The target is a RidA family protein from a Chloroflexota bacterium.

Target sequence: MSQKVAISTNRAAAPIGPYSQGVRWDRLIFTASVPTSNPAHGAAPEGDVRAATRNALENIKAIVEAGGSSLDQVLKVTLYIRDMADFATINEVYTQYFANEPRPARSLVTVPAARSPVSFDAIAYVPE

Starting binder sequence: SIEEEILDLLENDPEFRAAVRDYARRKGYARYSPEEFVRDLFLDYPAEEVRQFLEELYEESRRR

All structures and outcomes described here are computed predictions, and none has been checked by experiment.

The first variant makes the swaps K27→R, R31→K and P46→Y in the starting binder, which serves as the reference. Together they are predicted to be severely damaging. In the reference, K27 on helix 2 rests against target A14, while loop residues R31 and P46 only graze target A40 and R115, respectively. The variant cannot be placed reliably on the target. Exchanging lysine and arginine preserves charge but alters shape, and losing proline frees the backbone; either could matter.

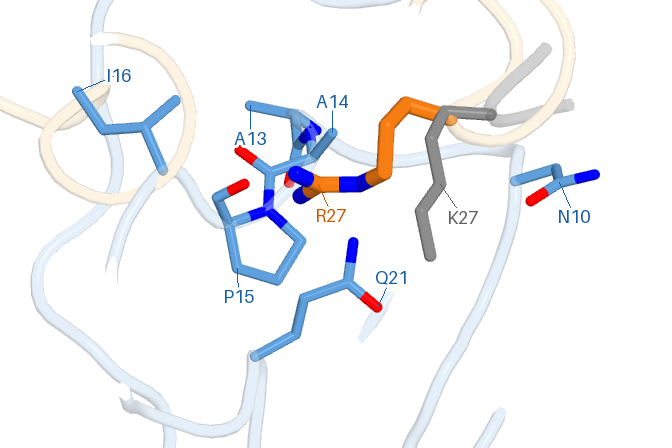
K27→R is overlaid on the reference pose near target A14 and P15, with the old side chain gray, the new one orange and target residues blue. Here and below, any dashes link polar atoms that lie close in one sampled model; the description keeps to bonds found in a majority of the models.

Combining D44→A with Y45→H is expected to reduce affinity sharply. D44, on helix 3, lies against target P35 and T36 and hydrogen-bonds to T36 and S37, including their backbone. The adjoining loop residue Y45 covers target I16 and P35. Alanine has no side-chain group for those bonds, and histidine offers less nonpolar surface, which may explain why no dependable binding mode emerges.

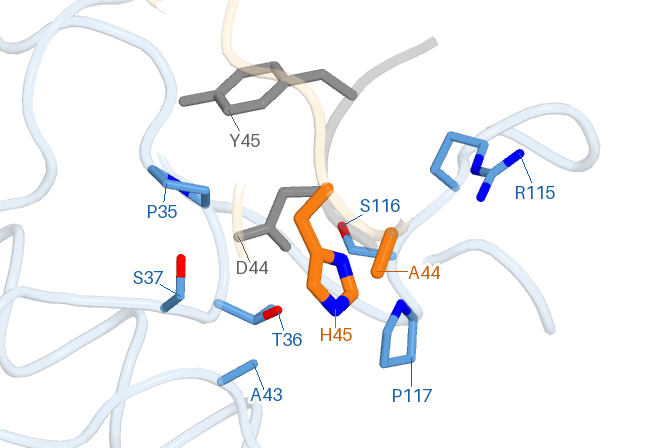
D44→A and Y45→H are overlaid on the reference pose beside target P35, T36 and S37.

With Y29→N, L43→V and D44→K, the predicted damage is severe. Loop residue Y29 normally lies across target A14, N38 and P39 and bonds to the A14 backbone, whereas L43 on helix 3 just brushes target A43, R115 and S116. The variant's position is uncertain. It both removes the ring at 29 and puts a long, positive side chain where a short one bonded to target T36.

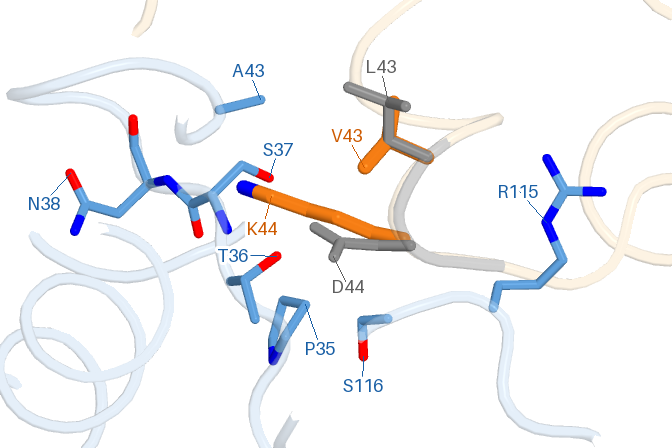
D44→K and L43→V are overlaid on the reference pose near target T36, S37 and R115.

The pair I2→T and D44→N is predicted to be advantageous. Position 2, on helix 1, makes no lasting target contact before or after. N44 keeps the contact with target P35 and the bonds to T36, but gives up those to S37. Asparagine is about the size of aspartate, yet is neutral and can donate hydrogen bonds, so it may be easier to bury here. Elsewhere, binder E3 gains a salt bridge to target R115 and Y32 settles against target S37 and A43, while Y23 and R26 loosen their hold on target A14, P15 and N10. Although N44 is the likelier contributor, the swaps are not separated. Both carry forward into the new reference.

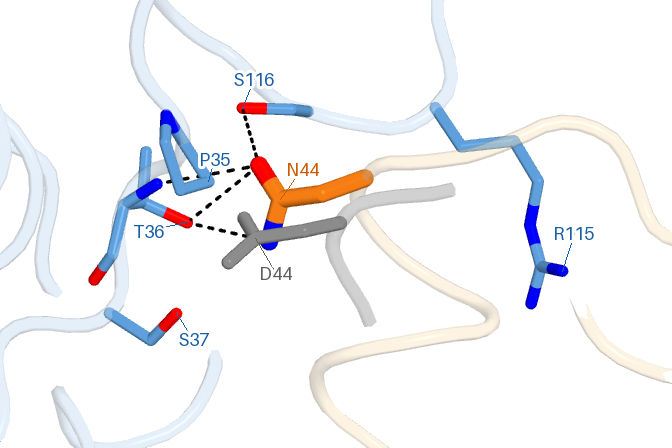
D44→N is shown with target P35, T36 and S37.

E3→D, R26→Y and F42→L together are expected to reduce affinity. D3 keeps the salt bridge to target R115, and L42 on helix 3 keeps its backbone bond to the same residue. Y26 on helix 2 even gains a backbone bond to target N10, and D40 gains a bond to target S37. However, binder Y32, E36 and L43 lose packing against target S37, A43 and S116, respectively. The cost may therefore be indirect, and the reference stands.

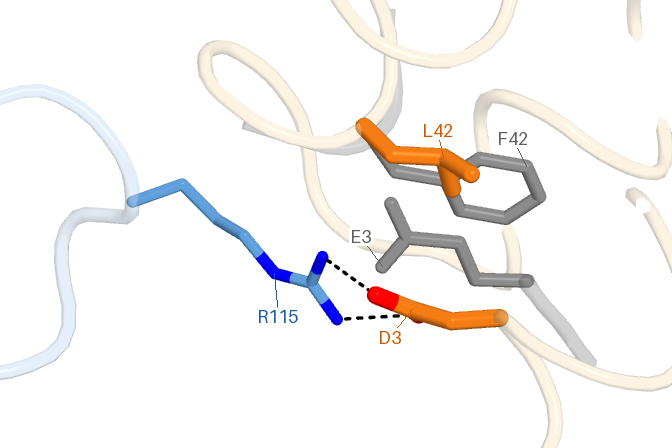
E3→D and F42→L are shown with target R115.

A large drop in affinity is expected from R26→L, K27→Q and F53→M. Position 26 loses its faint touch on target N10, and Q27 scarcely reaches target A14. On helix 4, F53 had rested on target I16, but methionine makes no stable contact. Binder E49 also leaves I16, and Y29 loses its bond to target A14, although D40 gains one to target S37. A rigid ring plausibly covers the exposed isoleucine better than a flexible chain does.

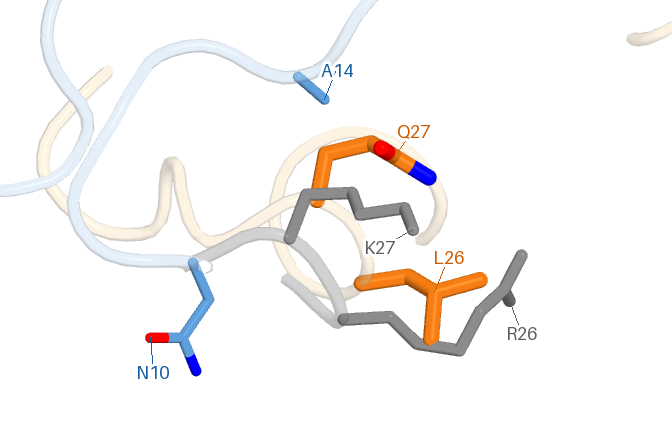
K27→Q and R26→L are shown with target N10 and A14.

The swaps E36→D and E49→A are predicted to be highly damaging. Both shortened side chains lose their partners: target A43 for position 36 on helix 3, and target I16 for position 49 on helix 4. Binder Y23 and R26 recover their earlier contacts, but the E3 salt bridge goes, as does the packing of Y32 on target S37 and L41 on target I16. Glutamate's methylene groups can provide nonpolar contact, so its length may matter here.

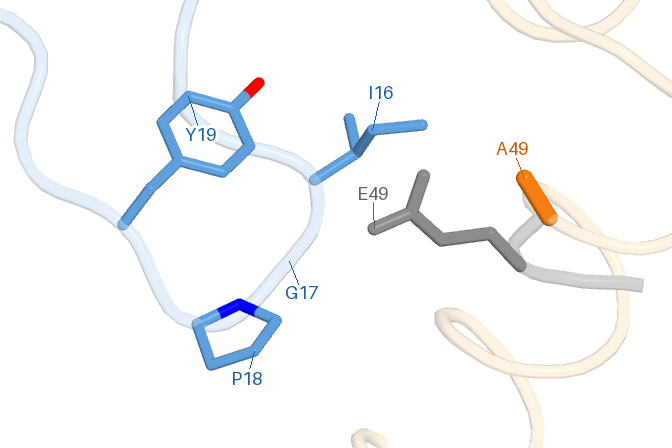
E49→A is shown beside target I16, G17, P18 and Y19.

Introducing L43→F and F53→I is expected to reduce affinity greatly. In the current reference, L43 nestles against target R115 and S116 and shares a main-chain hydrogen bond with S116. The variant has no trustworthy placement. Phenylalanine may crowd that spot, while isoleucine may cover target I16 less well than the ring of F53.

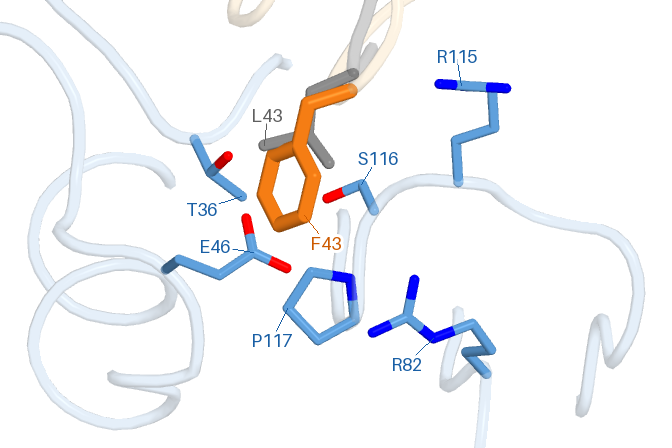
L43→F is shown near target T36, R115, S116 and P117.

For K27→E, R31→Q and D40→E, the prediction is heavy damage. The reference sets K27 against target A14, bonds R31 to the backbone of target A40 beside G42, and rests D40, on helix 3, against target S37. How the variant would bind is unresolved. It reverses one positive charge, removes another and lengthens an acid, and these effects cannot be told apart.

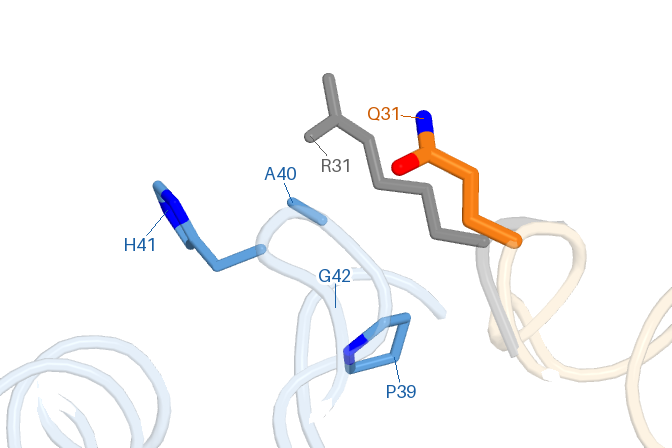
R31→Q is overlaid on the reference pose beside target P39, A40, H41 and G42.

Y29→I, E49→D and V50→A are jointly expected to reduce affinity steeply. Y29 had bonded to target A14 and covered P39, while E49 and, marginally, its helix neighbor V50 touched target I16. All the replacements are smaller, and no convincing complex forms, perhaps because both patches lose coverage at once.

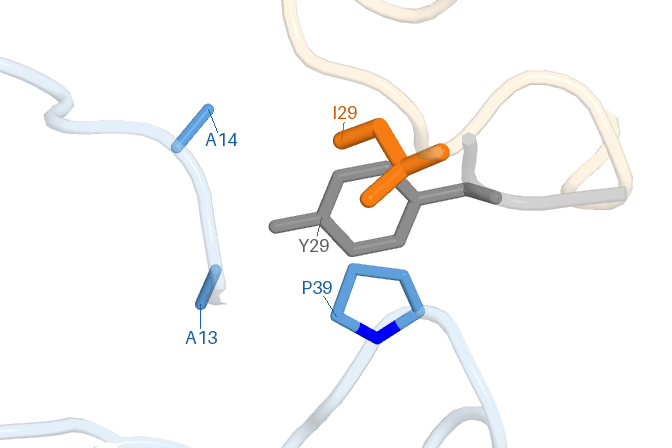
Y29→I is shown with target A13, A14 and P39.

The variant carrying Y29→F, Y32→L and E59→D is expected to enhance affinity. Without the hydroxyl, position 29 no longer bonds to target A14, but its ring now contacts target A13, S37, N38, P39 and G42. In the same binder loop, L32 keeps only the contact with target A43, giving up tyrosine's packing on S37 and G42 and its bonds to the backbone of N38, G42 and A43. Position 59, on helix 4, stays clear of the target. Binder D40 trades packing on target S37 for a hydrogen bond, and E36 leaves target A43. Broader packing seems to outweigh the lost bonds, though no swap can be credited alone. All three enter the reference.

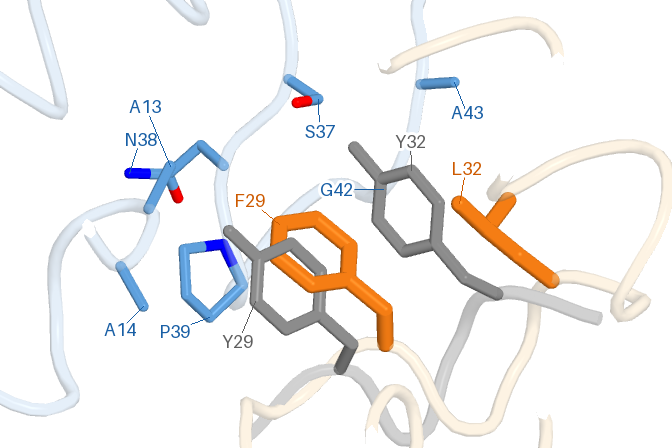
Y29→F and Y32→L are shown with target A13, A14, S37, N38, P39, G42 and A43.

Pairing D40→T with E49→V is predicted to be very damaging. D40 had bonded to target S37 and E49 had leaned on target I16, but the variant finds no well-defined position. Threonine and valine both branch close to the backbone, which tends to disfavor helices, and may not reach the same partners.

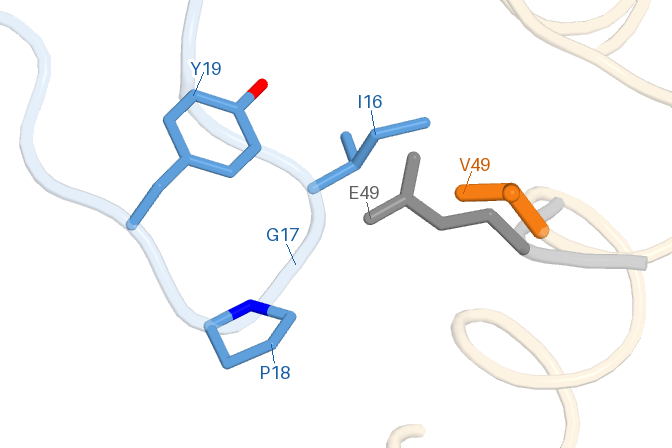
E49→V is shown beside target I16, G17, P18 and Y19.

Affinity is expected to fall sharply with R31→M, N44→Y and F53→H. In the reference, R31 bonds to target A40 and lies against H41, N44 bonds to target T36, and F53 covers target I16. The variant's binding mode is unclear. Methionine lacks arginine's hydrogen-bond donors, tyrosine may be too bulky for position 44, and histidine is a polar partner for isoleucine.

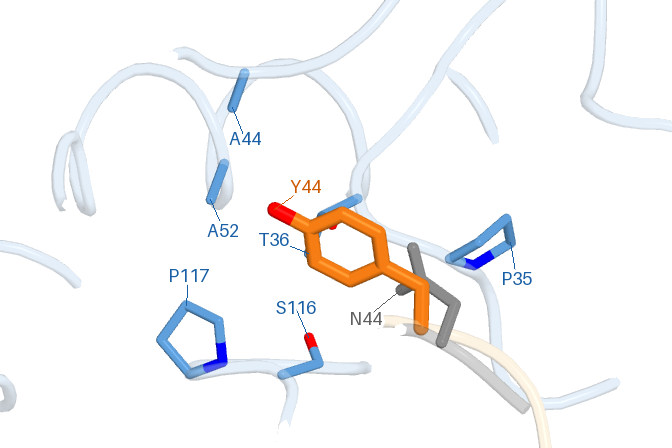
N44→Y is overlaid on the reference pose near target P35, T36 and S116.

F29→Y together with L43→A is predicted to be strongly damaging. Tyrosine regains the bond to target A14 and still touches N38 and P39, but loses A13, S37 and G42. The alanine hardly reaches target R115 and S116, and the main-chain bond to S116 disappears. Binder L32 leaves target A43 as D40 meets it, and R26 gains a backbone bond to target N10. The new bonds apparently do not make up for the thinner packing.

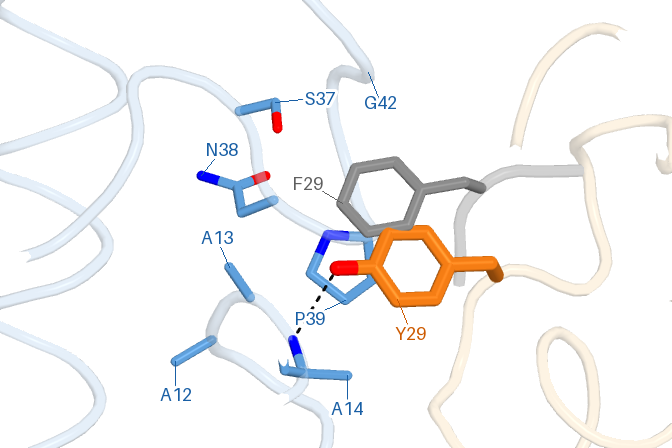
F29→Y is shown with target A13, A14, S37, N38, P39 and G42.

Severe damage is the prediction for Y23→F, F29→I and L32→Q. Y23, on helix 2, only skims target A14 and P15, whereas F29 spreads over the target loop around P39 and L32 meets target A43. The variant cannot be positioned with confidence. Loss of the flat ring at 29 is a plausible cause, as is the added polarity at 32.

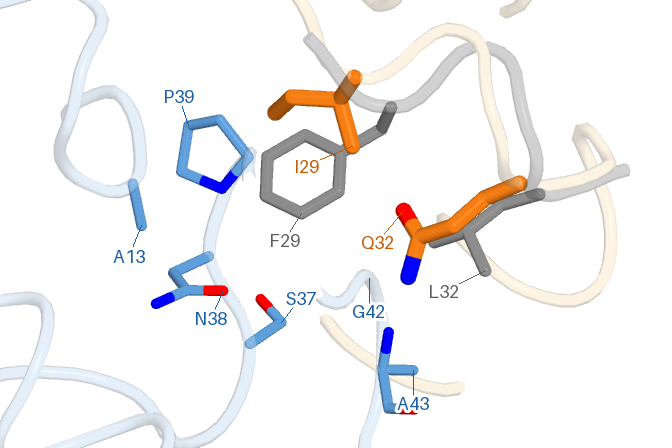
F29→I and L32→Q are shown with target A13, S37, P39, G42 and A43.

The combination D40→F, Y45→H and A47→L is expected to reduce affinity drastically, and it yields no reliable arrangement. Phenylalanine cannot reproduce the side-chain bonding of D40 at target S37, and histidine again replaces the larger ring that covers target I16 and P35. Leucine adds bulk on helix 4, where A47 only brushed target R115.

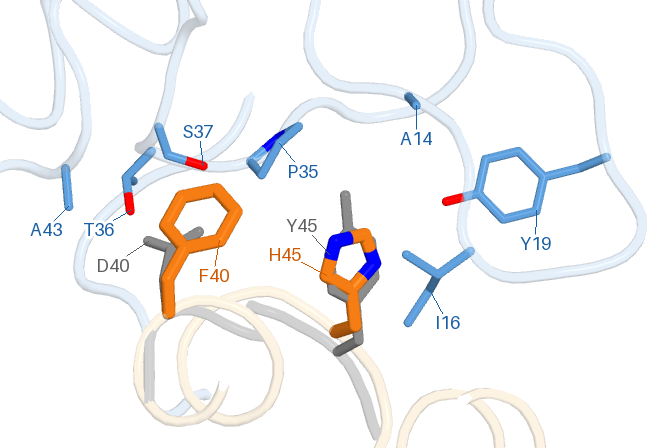
Y45→H and D40→F are overlaid on the reference pose near target I16, P35, S37 and A43.

Making F42→R and F53→Y is predicted to be deeply damaging, and the complex is left ill-defined. F42 bonds to target R115 through its backbone, which arginine could also do, but the new positive charge may repel R115 or disturb the binder's own packing. Tyrosine adds a hydroxyl to the ring that covers nonpolar target I16.

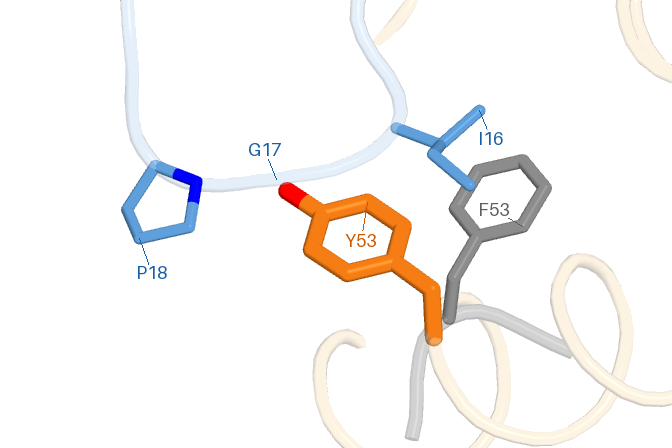
F53→Y is shown with target I16, G17 and P18.

With F29→Y, R31→T and F42→L, a large loss of affinity is expected. Y29 keeps target N38, P39 and G42 but loses A13 and S37, this time without bonding to A14. The short T31 loses both the bond to target A40 and the contact with H41. L42 retains the backbone bond to target R115, so the visible losses lie in the binder's loop.

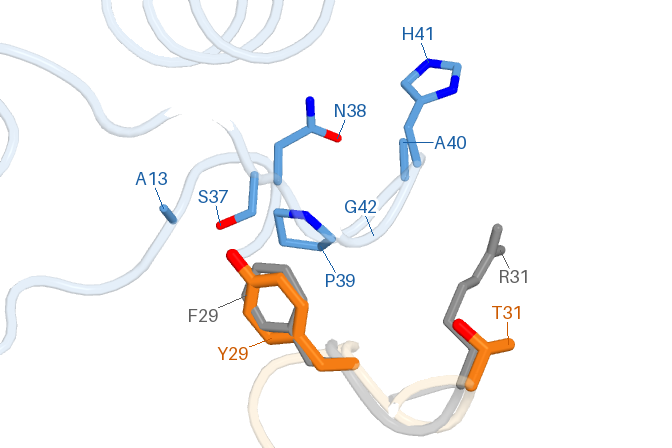
F29→Y and R31→T are shown with target A13, S37, P39, A40 and H41.

D40→Q, N44→G and E49→R are predicted to do severe damage, with no credible docking for the variant. Glycine removes the side chain that meets target P35 and T36 and may loosen helix 3. Glutamine lengthens the residue that bonded to target S37, and arginine brings bulk and opposite charge to the position beside target I16.

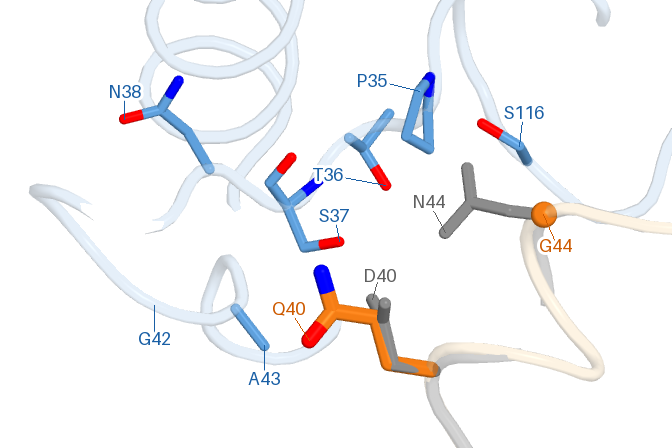
N44→G and D40→Q are overlaid on the reference pose near target P35, T36 and S37.

The best design overall is the last reference, carrying I2→T, Y29→F, Y32→L, D44→N and E59→D. It is predicted to be far more advantageous than the start, and its interface is modelled with confidence.

Final binder sequence: STEEEILDLLENDPEFRAAVRDYARRKGFARLSPEEFVRDLFLNYPAEEVRQFLEELYDESRRR

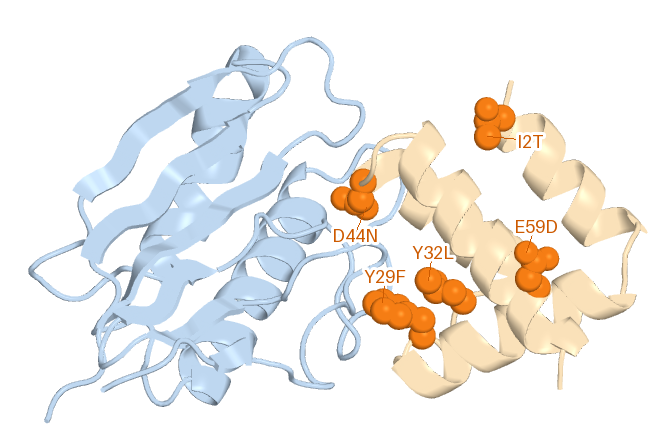
The final complex is shown with the target pale blue, the binder pale orange and the side chains that differ from the start as orange spheres.

The predictions favor a binder that fits closely against this target's loops, although every variant combines swaps, so each preference is an inference. Position 29 is best served by phenylalanine, spread over target A13, S37, N38, P39 and G42. Around it, K27 meets target A14, L32 meets target A43, and the long hydrogen-bond donor R31 reaches the backbone of target A40. On helix 3, short polar side chains are favored: aspartate at 40 for target S37 and asparagine at 44 for target T36. F42 and L43 bond through their backbone to target R115 and S116, where leucine also packs. Target I16 is best covered by the rings of Y45 and F53 and the stem of E49.

The predictions argue against losing the ring at 29, placing bulky or very small residues at 43 and 44, replacing D40 or R31, and shrinking or adding polarity to the cover over target I16. They also favor keeping close packing over trading it for an extra hydrogen bond.